A leucine on an acidic helix lies at the centre of the site addressed here on 30S ribosomal protein S24e from Methanomicrobiaceae. A cysteine follows it in the helix, a short loop comes after, and the target's N-terminal strand runs alongside. The binder is a nanobody (VHH).

Target sequence: MTTIDINFTKYEESVEMKRKDIEFTLNFEGAIPARKDILDEISLCYGAPQELVALDKLRTVRGKKQANGKARIYPDSQTMKRCEKKPRK

Starting nanobody: QLQLVESGGGLVQPGGSLRLSCEASGSIDSILVMAWYRQAPGKQRELVAWIRSSGSIYYADSVKGRFTISRDNAKNTVYLQMNSLRPEDTAIYYCAAAVQGGGTHTIHWGKGTPVTVSS

Predicted complex (target, then binder):
Amino acid sequence: MTTIDINFTKYEESVEMKRKDIEFTLNFEGAIPARKDILDEISLCYGAPQELVALDKLRTVRGKKQANGKARIYPDSQTMKRCEKKPRK
Amino acid sequence: QLQLVESGGGLVQPGGSLRLSCEASGSIDSILVMAWYRQAPGKQRELVAWIRSSGSIYYADSVKGRFTISRDNAKNTVYLQMNSLRPEDTAIYYCAAAVQGGGTHTIHWGKGTPVTVSS
């Protein structure tokens, strides 16, 4: 069983998309936490199944056992497919 | 310290029913959600259902209509009633709880209770 130390640092809701944009930090002692475990954490904490969570590649913090992450939480799969098909700037 | 203890797993024939229990004890005031996950051999763990402190309930599509999650607030116990069981429901079922504390969030896991659906 995997427990991760996650601290949610930012939350924004897009009124147009009914999408939640979140940012967080991870603290870890060994290897960077698996994507699946991060998705479970986000899913339970924000009340959305992991299929509706788009998790960006983590950015490690130089010199620390820490990483920064961003995710978007969608209300349904149709909205997610539509929005995640667009190139991000 | 939060502890989660599952019970109620076992061997059952296809079409049968089982009721799983997860009792929470210890530092229960900060629980945001209690959930059931399952993991079959060689597969990734998947969410089955949750019930949030608000009363909001979620079911995975694969169990919708067959499984019912419920809570007994007096006993700090969450139940998963599993009906119309199929061989593909065979897995170890884990209770999980998300707790908020001190600017961090953590998930606590039970040890799991095995469920086998086989003729």

All structures and effects described here are predicted by computation, and none has been checked by experiment. Numbering is sequential along each chain and follows no antibody scheme. Every replacement is made in the binder, and each variant is compared with the reference, the best design up to that point.

In the starting model, binder residues V33, W50, A98 and I107 surround the central leucine, target L44. Framework residue R45 of the binder forms salt bridges with target D37 and D40, while CDR3 reaches the N-terminal strand.

The first variant changes H to Y at position 105 in CDR3, where the histidine shares a backbone hydrogen bond with target I6 and rests against F8 and C45. Predicted affinity goes down, and the starting design remains the reference. The variant cannot be placed reliably on the target, so its contacts offer no explanation.

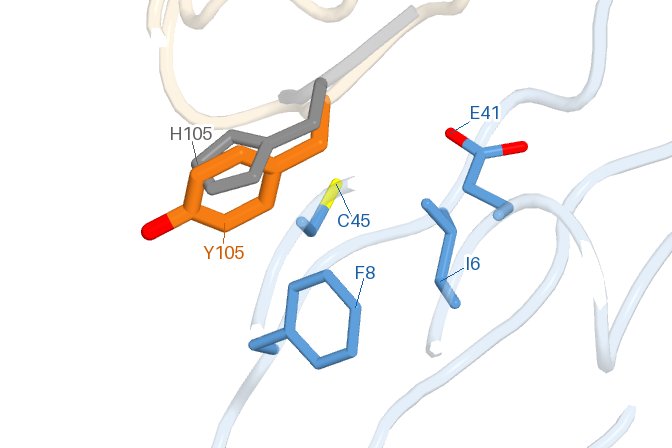
H to Y at position 105 beside target I6, F8, E41 and C45, with the old side chain gray, the new one orange and target residues blue. Here and below, any dashes link polar atoms that lie close in one sampled model; the discussion ignores those that don't recur across predictions.

The next variant combines A to Y at position 98 with G to Q at position 103, both in CDR3. The alanine contacts target L44, and the glycine grazes target N7. Modelling suggests poorer binding, and neither replacement is kept. No dependable binding geometry emerges. Tyrosine may be too bulky beside the helix, but its effect is not isolated.

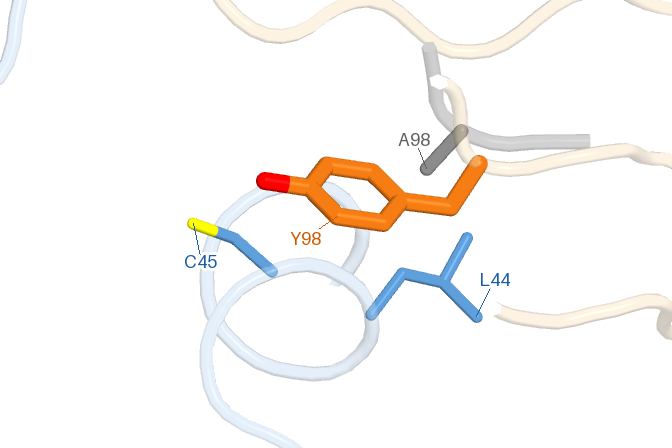
A to Y at position 98, with target L44 and C45.

Y to W at position 58 in CDR2 comes with I to Y at position 107 in CDR3. Binder Y58 lies against target P49, and I107 against target E41 and L44. The prediction places this variant below the reference. Its position on the target is uncertain, and either enlarged side chain could disturb the fit.

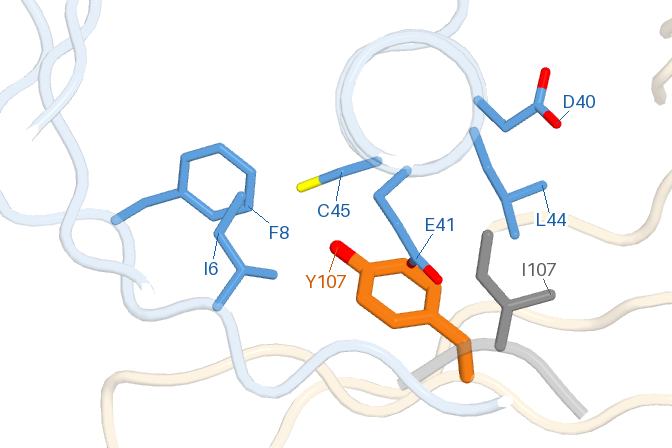
I to Y at position 107, with target I6, F8, D40, E41, L44 and C45.

V to D at position 33 in CDR1 is paired with T to R at position 104 in CDR3. The valine touches target L44, while the threonine only brushes target I6 and N7. The calculation flags a possible loss of affinity, and the pair is dropped. The complex is poorly defined, although a carboxylate beside a leucine is a plausible liability.

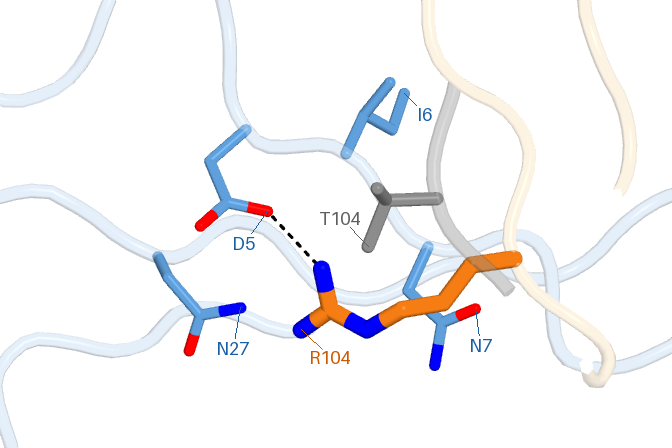
T to R at position 104, with target D5, I6, N7 and N27.

Two CDR3 neighbours change together, T to R at position 106 and I to L at position 107. The threonine has no persistent target contact, and the isoleucine sits on target E41 and L44. The expected effect is stronger binding, and this variant becomes the reference. Binder L107 keeps both contacts, adds target D40 and forms a hydrogen bond from its backbone to E41. Binder A35 now meets target L44, while R106 only skims target I4, E41 and C45. Leucine branches farther from the backbone than isoleucine and may fit the helix better, and arginine may suit the acidic surroundings, but their shares cannot be separated.

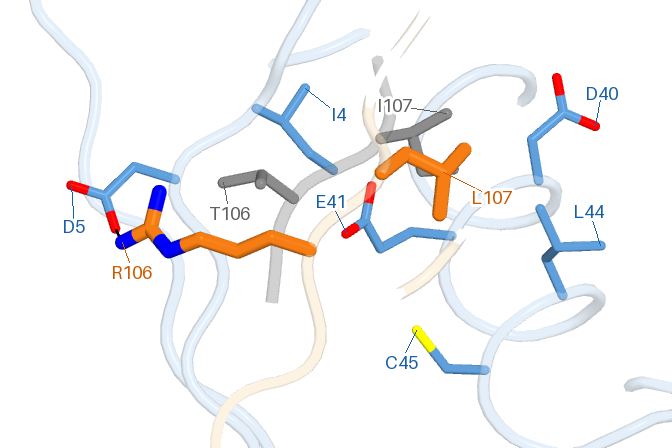
T to R at position 106 and I to L at position 107, with target I4, D5, D40, E41, L44 and C45.

A single replacement follows, A to L at position 98, where the small methyl group contacts only target L44. Predicted affinity rises sharply, and the leucine is carried forward. It spans target E41, L44 and C45, probably filling space that alanine leaves open and burying more nonpolar surface. Elsewhere, binder H105 regains its backbone bond with target I6, and R106 settles against target T3. The predicted gain comes even though binder V33 loosens from target L44, and W50 from target G47 and A48.

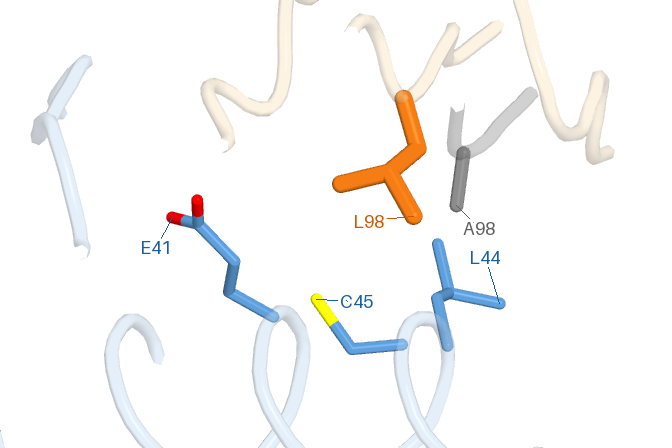
A to L at position 98, with target E41, L44 and C45.

A to V at position 35 in CDR1 is combined with H to N at position 105. The alanine now touches target L44 only lightly, while the histidine bonds to the backbone of target I6 and contacts I6, F8 and C45. Modelling suggests much poorer binding, so the reference stands. No reliable complex is obtained. Crowding at position 35 and loss of the ring at 105 are both possible causes.

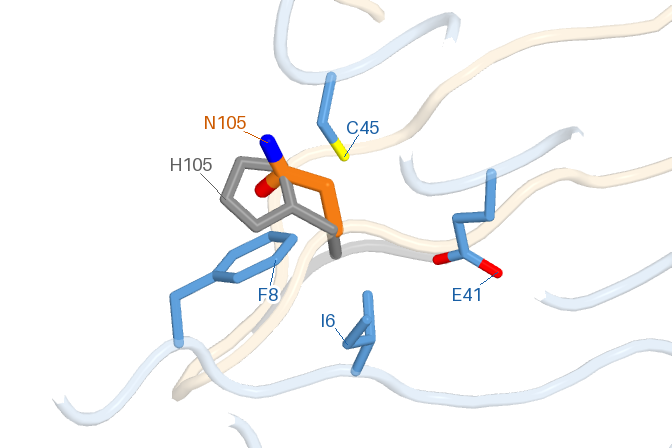
H to N at position 105, laid onto the earlier design's pose, with target I6, F8, E41 and C45.

G to L at position 103 accompanies R to K at position 106. The glycine skirts target I6, N7 and F8. The arginine rests on target T3, forms a salt bridge with D5 and bonds through its backbone to E41. The prediction puts this variant far below the reference. Binder L103 stays as peripheral as the glycine, and K106 keeps the T3 and E41 contacts but loses the salt bridge. That loss may matter, as may the reduced flexibility of a loop with one less glycine.

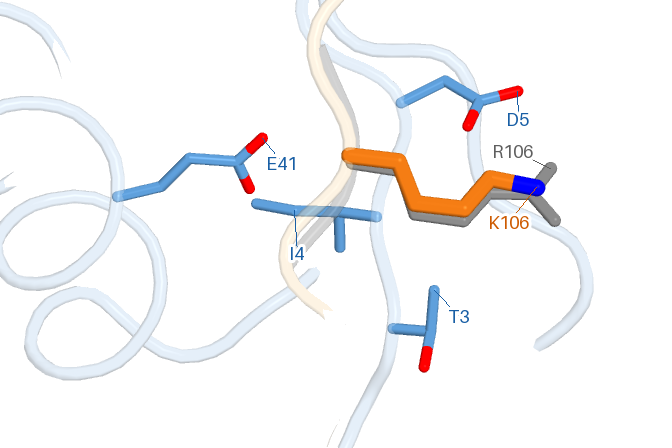
R to K at position 106, with target T3, I4, D5 and E41.

R to D at position 106 reverses the charge of the side chain paired with target D5. The calculation flags a large loss of affinity, and arginine stays. The aspartate retains none of the arginine's contacts and brings its negative charge close to D5, so repulsion probably replaces attraction. Renewed contacts between binder W50 and target G47 and A48 do not compensate.

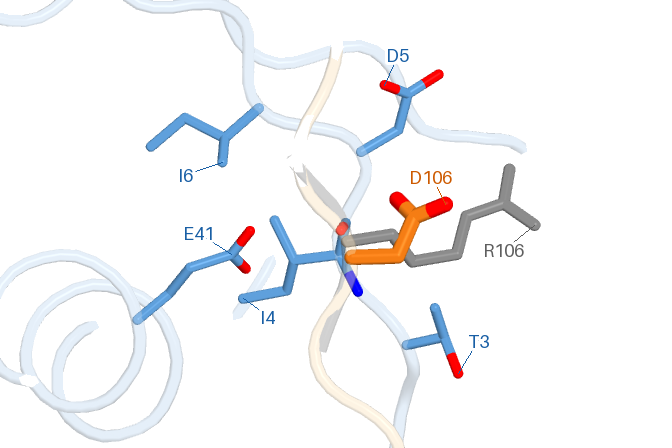
R to D at position 106, with target T3, I4, D5, I6 and E41.

L to E at position 107 alters the side chain lying across target D40, E41 and L44. Binding is expected to become much weaker, and leucine is retained. The model finds no settled arrangement for this variant. A likely reason is that glutamate removes nonpolar cover from L44 while adding a negative charge beside two acidic residues.

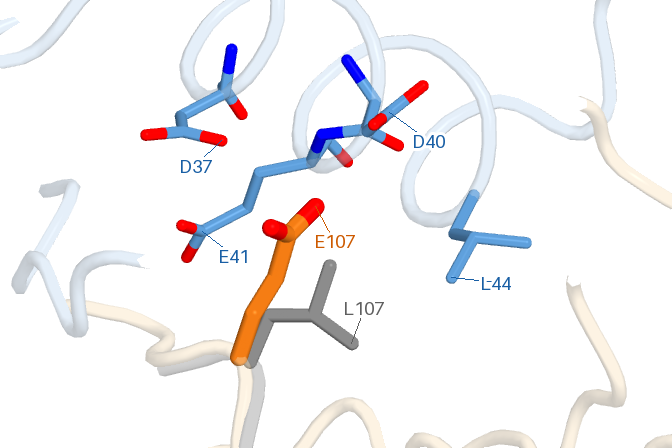
L to E at position 107, laid onto the earlier design's pose, with target D37, D40, E41 and L44.

R to T at position 106 restores the starting residue in place of the arginine that engages target T3, D5 and E41. Predicted affinity goes down, and the reference is unchanged. The threonine forms a hydrogen bond with target D5, and binder T104 loses its packing against that residue. A neutral hydrogen bond appears to be only a partial substitute for the arginine's charge and reach.

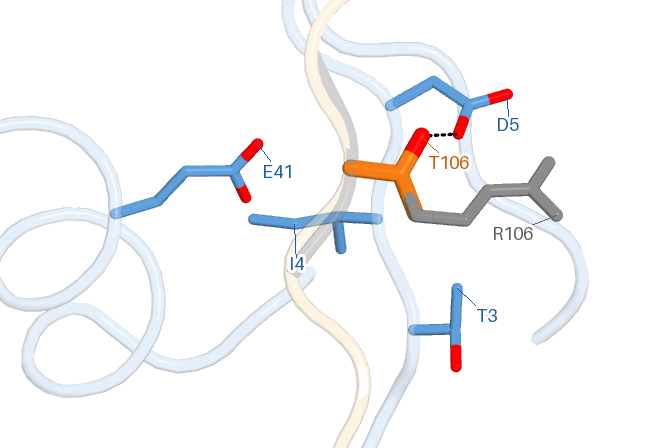
R to T at position 106, with target T3, I4, D5 and E41.

R to N at position 106 exchanges the same arginine, with its salt bridge to target D5, for a short amide. Modelling suggests much poorer binding, and the replacement is discarded. Asparagine bonds to the backbone of target I4 but gives up T3, D5 and E41. Binder W50, R52 and Y58 gain contacts around the end of the target helix, apparently too little to offset the loss.

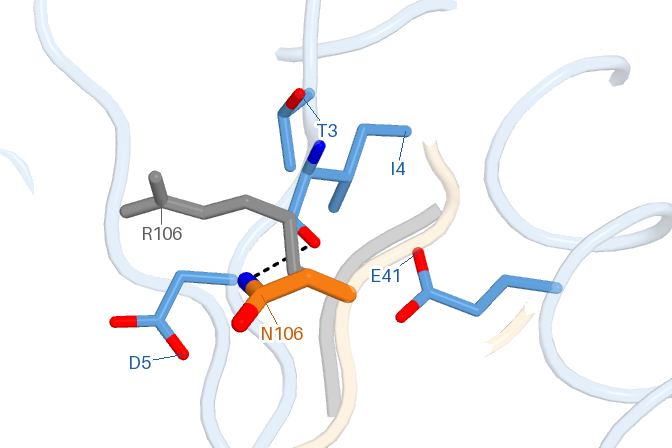
R to N at position 106, with target T3, I4, D5 and E41.

G to S at position 103 is tested with L to F at position 107. The glycine lies at the fringe of target I6, N7 and F8, and the leucine covers target D40, E41 and L44. The computed ranking is far below the reference, and no trustworthy placement results. A rigid ring may fit the helix poorly, consistent with the earlier tyrosine at 107, but both aromatic residues come with a second replacement.

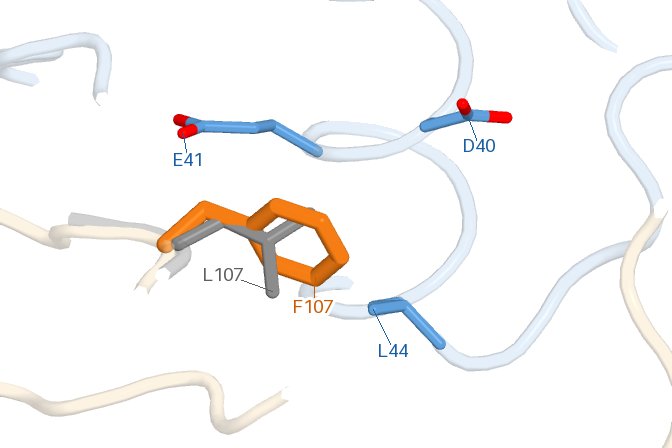
L to F at position 107, with target D40, E41 and L44.

H to Y at position 105 is now made in the reference carrying L98, R106 and L107. Here the histidine pairs with the backbone of target I6 and touches I6, F8 and C45. The calculation flags a possible gain in affinity, and the variant becomes the reference. Tyrosine preserves the backbone bond and the F8 and C45 contacts, and the backbone of binder G103 gains a hydrogen bond to target N7. The same replacement fares worse in the starting design, which suggests that the intervening changes position CDR3 to accept the larger ring.

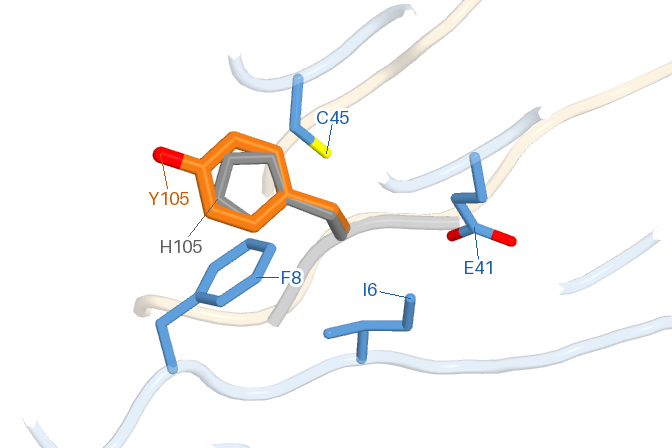
H to Y at position 105, with target I6, F8, E41 and C45.

R to K at position 106 is next made alone, replacing an arginine that contacts target T3 and pairs with D5. The expected effect is weaker binding, so arginine remains. Lysine keeps the salt bridge and lies against T3 and D5, but binder G103 and T104 both lose their hydrogen bonds to target N7. Positive charge thus seems insufficient by itself, and arginine may also help hold the neighbouring loop against the strand.

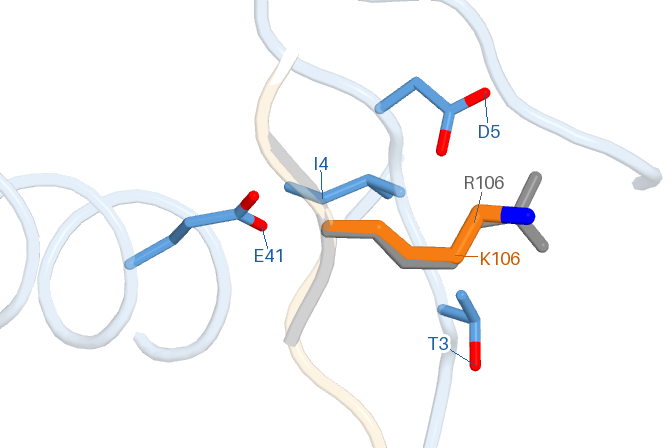
R to K at position 106, with target T3, I4, D5 and E41.

V to I at position 33 is joined by T to A at position 104. The valine has only marginal contact with target L44, whereas the threonine rests on target D5 and N7 and hydrogen-bonds to N7. Predicted affinity falls steeply, and neither is kept. Binder I33 reaches target L44, and A104 bonds to target N7 through its backbone, but the threonine's packing and the G103 bond to N7 disappear. A looser hold on the strand is a plausible cause, though the isoleucine may also contribute.

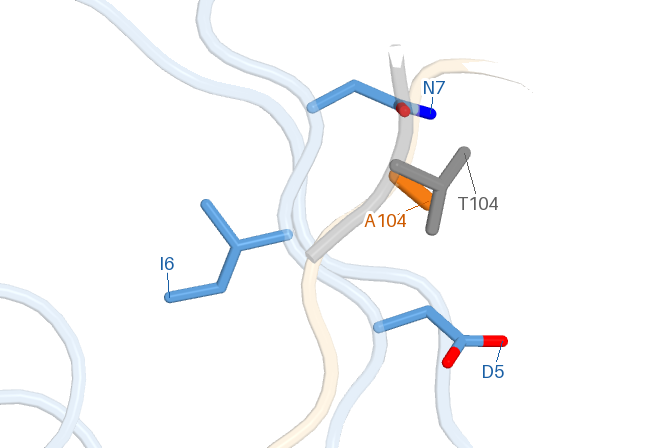
T to A at position 104, with target D5, I6 and N7.

R to M at position 52 in CDR2 is combined with V to T at position 99 in CDR3. The arginine donates a hydrogen bond to the backbone of target L44, and the valine has no lasting target contact. The prediction places the variant above the reference, and both replacements are carried forward. Binder M52 only grazes target L44 and G47, and T99 still lacks a steady contact. The gains appear elsewhere, as binder W50 meets target A48, Y58 meets target P49 and the L107 backbone bonds to target E41. The interface may settle differently, but the local contacts do not show which replacement is responsible.

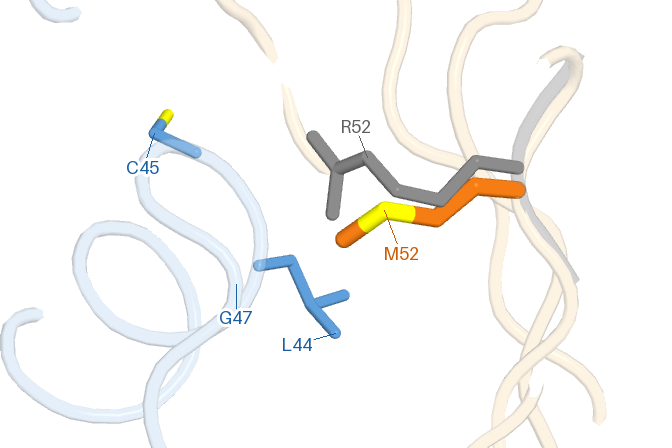
R to M at position 52, with target L44, C45 and G47.

T to N at position 104 comes with Y to N at position 105. The threonine engages target D5 and N7, while the tyrosine bonds to the backbone of target I6 and covers F8 and C45. The calculation flags a possible loss of affinity, and the reference holds. Binder N104 makes only glancing contacts with the strand, and N105 keeps target I6 and C45 but loses F8. Either the missing N7 bond or the missing aromatic contact could account for this.

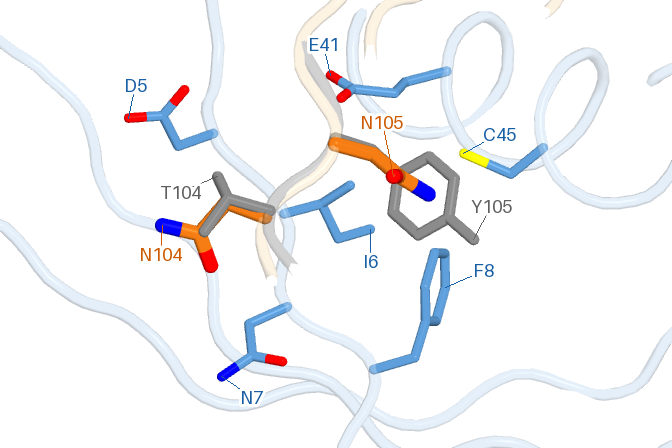
T to N at position 104 and Y to N at position 105, with target D5, I6, N7, F8, E41 and C45.

T to N at position 104 is also paired with R to N at position 106, replacing residues that together hold target T3, D5 and N7. Binding is expected to become much weaker, and the pair is not adopted. Binder N104 hydrogen-bonds to target D5, and N106 lies against target T3 and D5. However, the salt bridge, the threonine's bond to N7 and the bond from binder L107 to target E41 are gone. The result agrees with the earlier single asparagine at 106, suggesting that removal of the arginine is a substantial part of the cost.

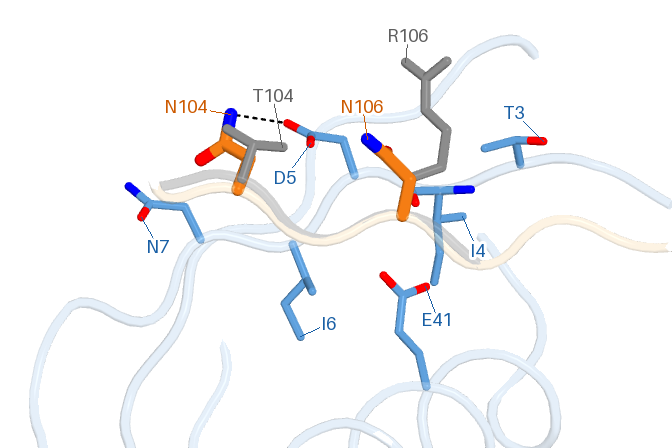
T to N at position 104 and R to N at position 106, with target T3, I4, D5, I6, N7 and E41.

The best design overall carries R to M at position 52, A to L at 98, V to T at 99, H to Y at 105, T to R at 106 and I to L at 107. Its predicted binding is far better than that of the starting nanobody, and its interface is modelled with confidence.

Final nanobody: QLQLVESGGGLVQPGGSLRLSCEASGSIDSILVMAWYRQAPGKQRELVAWIMSSGSIYYADSVKGRFTISRDNAKNTVYLQMNSLRPEDTAIYYCAALTQGGGTYRLHWGKGTPVTVSS

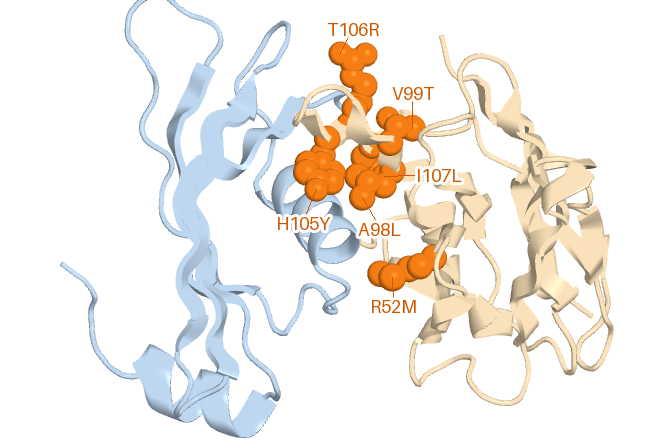
The whole final complex, with the target pale blue, the binder pale orange and side chains that differ from the start as orange spheres.

The predictions favor a binder whose CDR3 grips both the helix and the adjacent strand. On the helix, they favor leucines at binder positions 98 and 107, covering target L44 and its neighbours, with L98 giving the largest predicted gain of any step. Along the strand, they favor arginine at 106 facing target D5, threonine at 104 facing target N7, and a ring at 105 over target F8 and C45, with the backbone paired to I6. Tyrosine is preferred there only once the surrounding loop has changed. Binder Y37, R45, W50, Y58, Y94 and W109 supply the surrounding contacts, while M52 and T99 are supported only as a pair.

The predictions disfavor acidic side chains at 106 and 107, where the target is already negative, and they disfavor lysine or short polar residues in place of R106. Aromatic residues at 98 or 107 and replacements of G103 or T104 also appear unfavorable, although that evidence comes entirely from variants with two changes.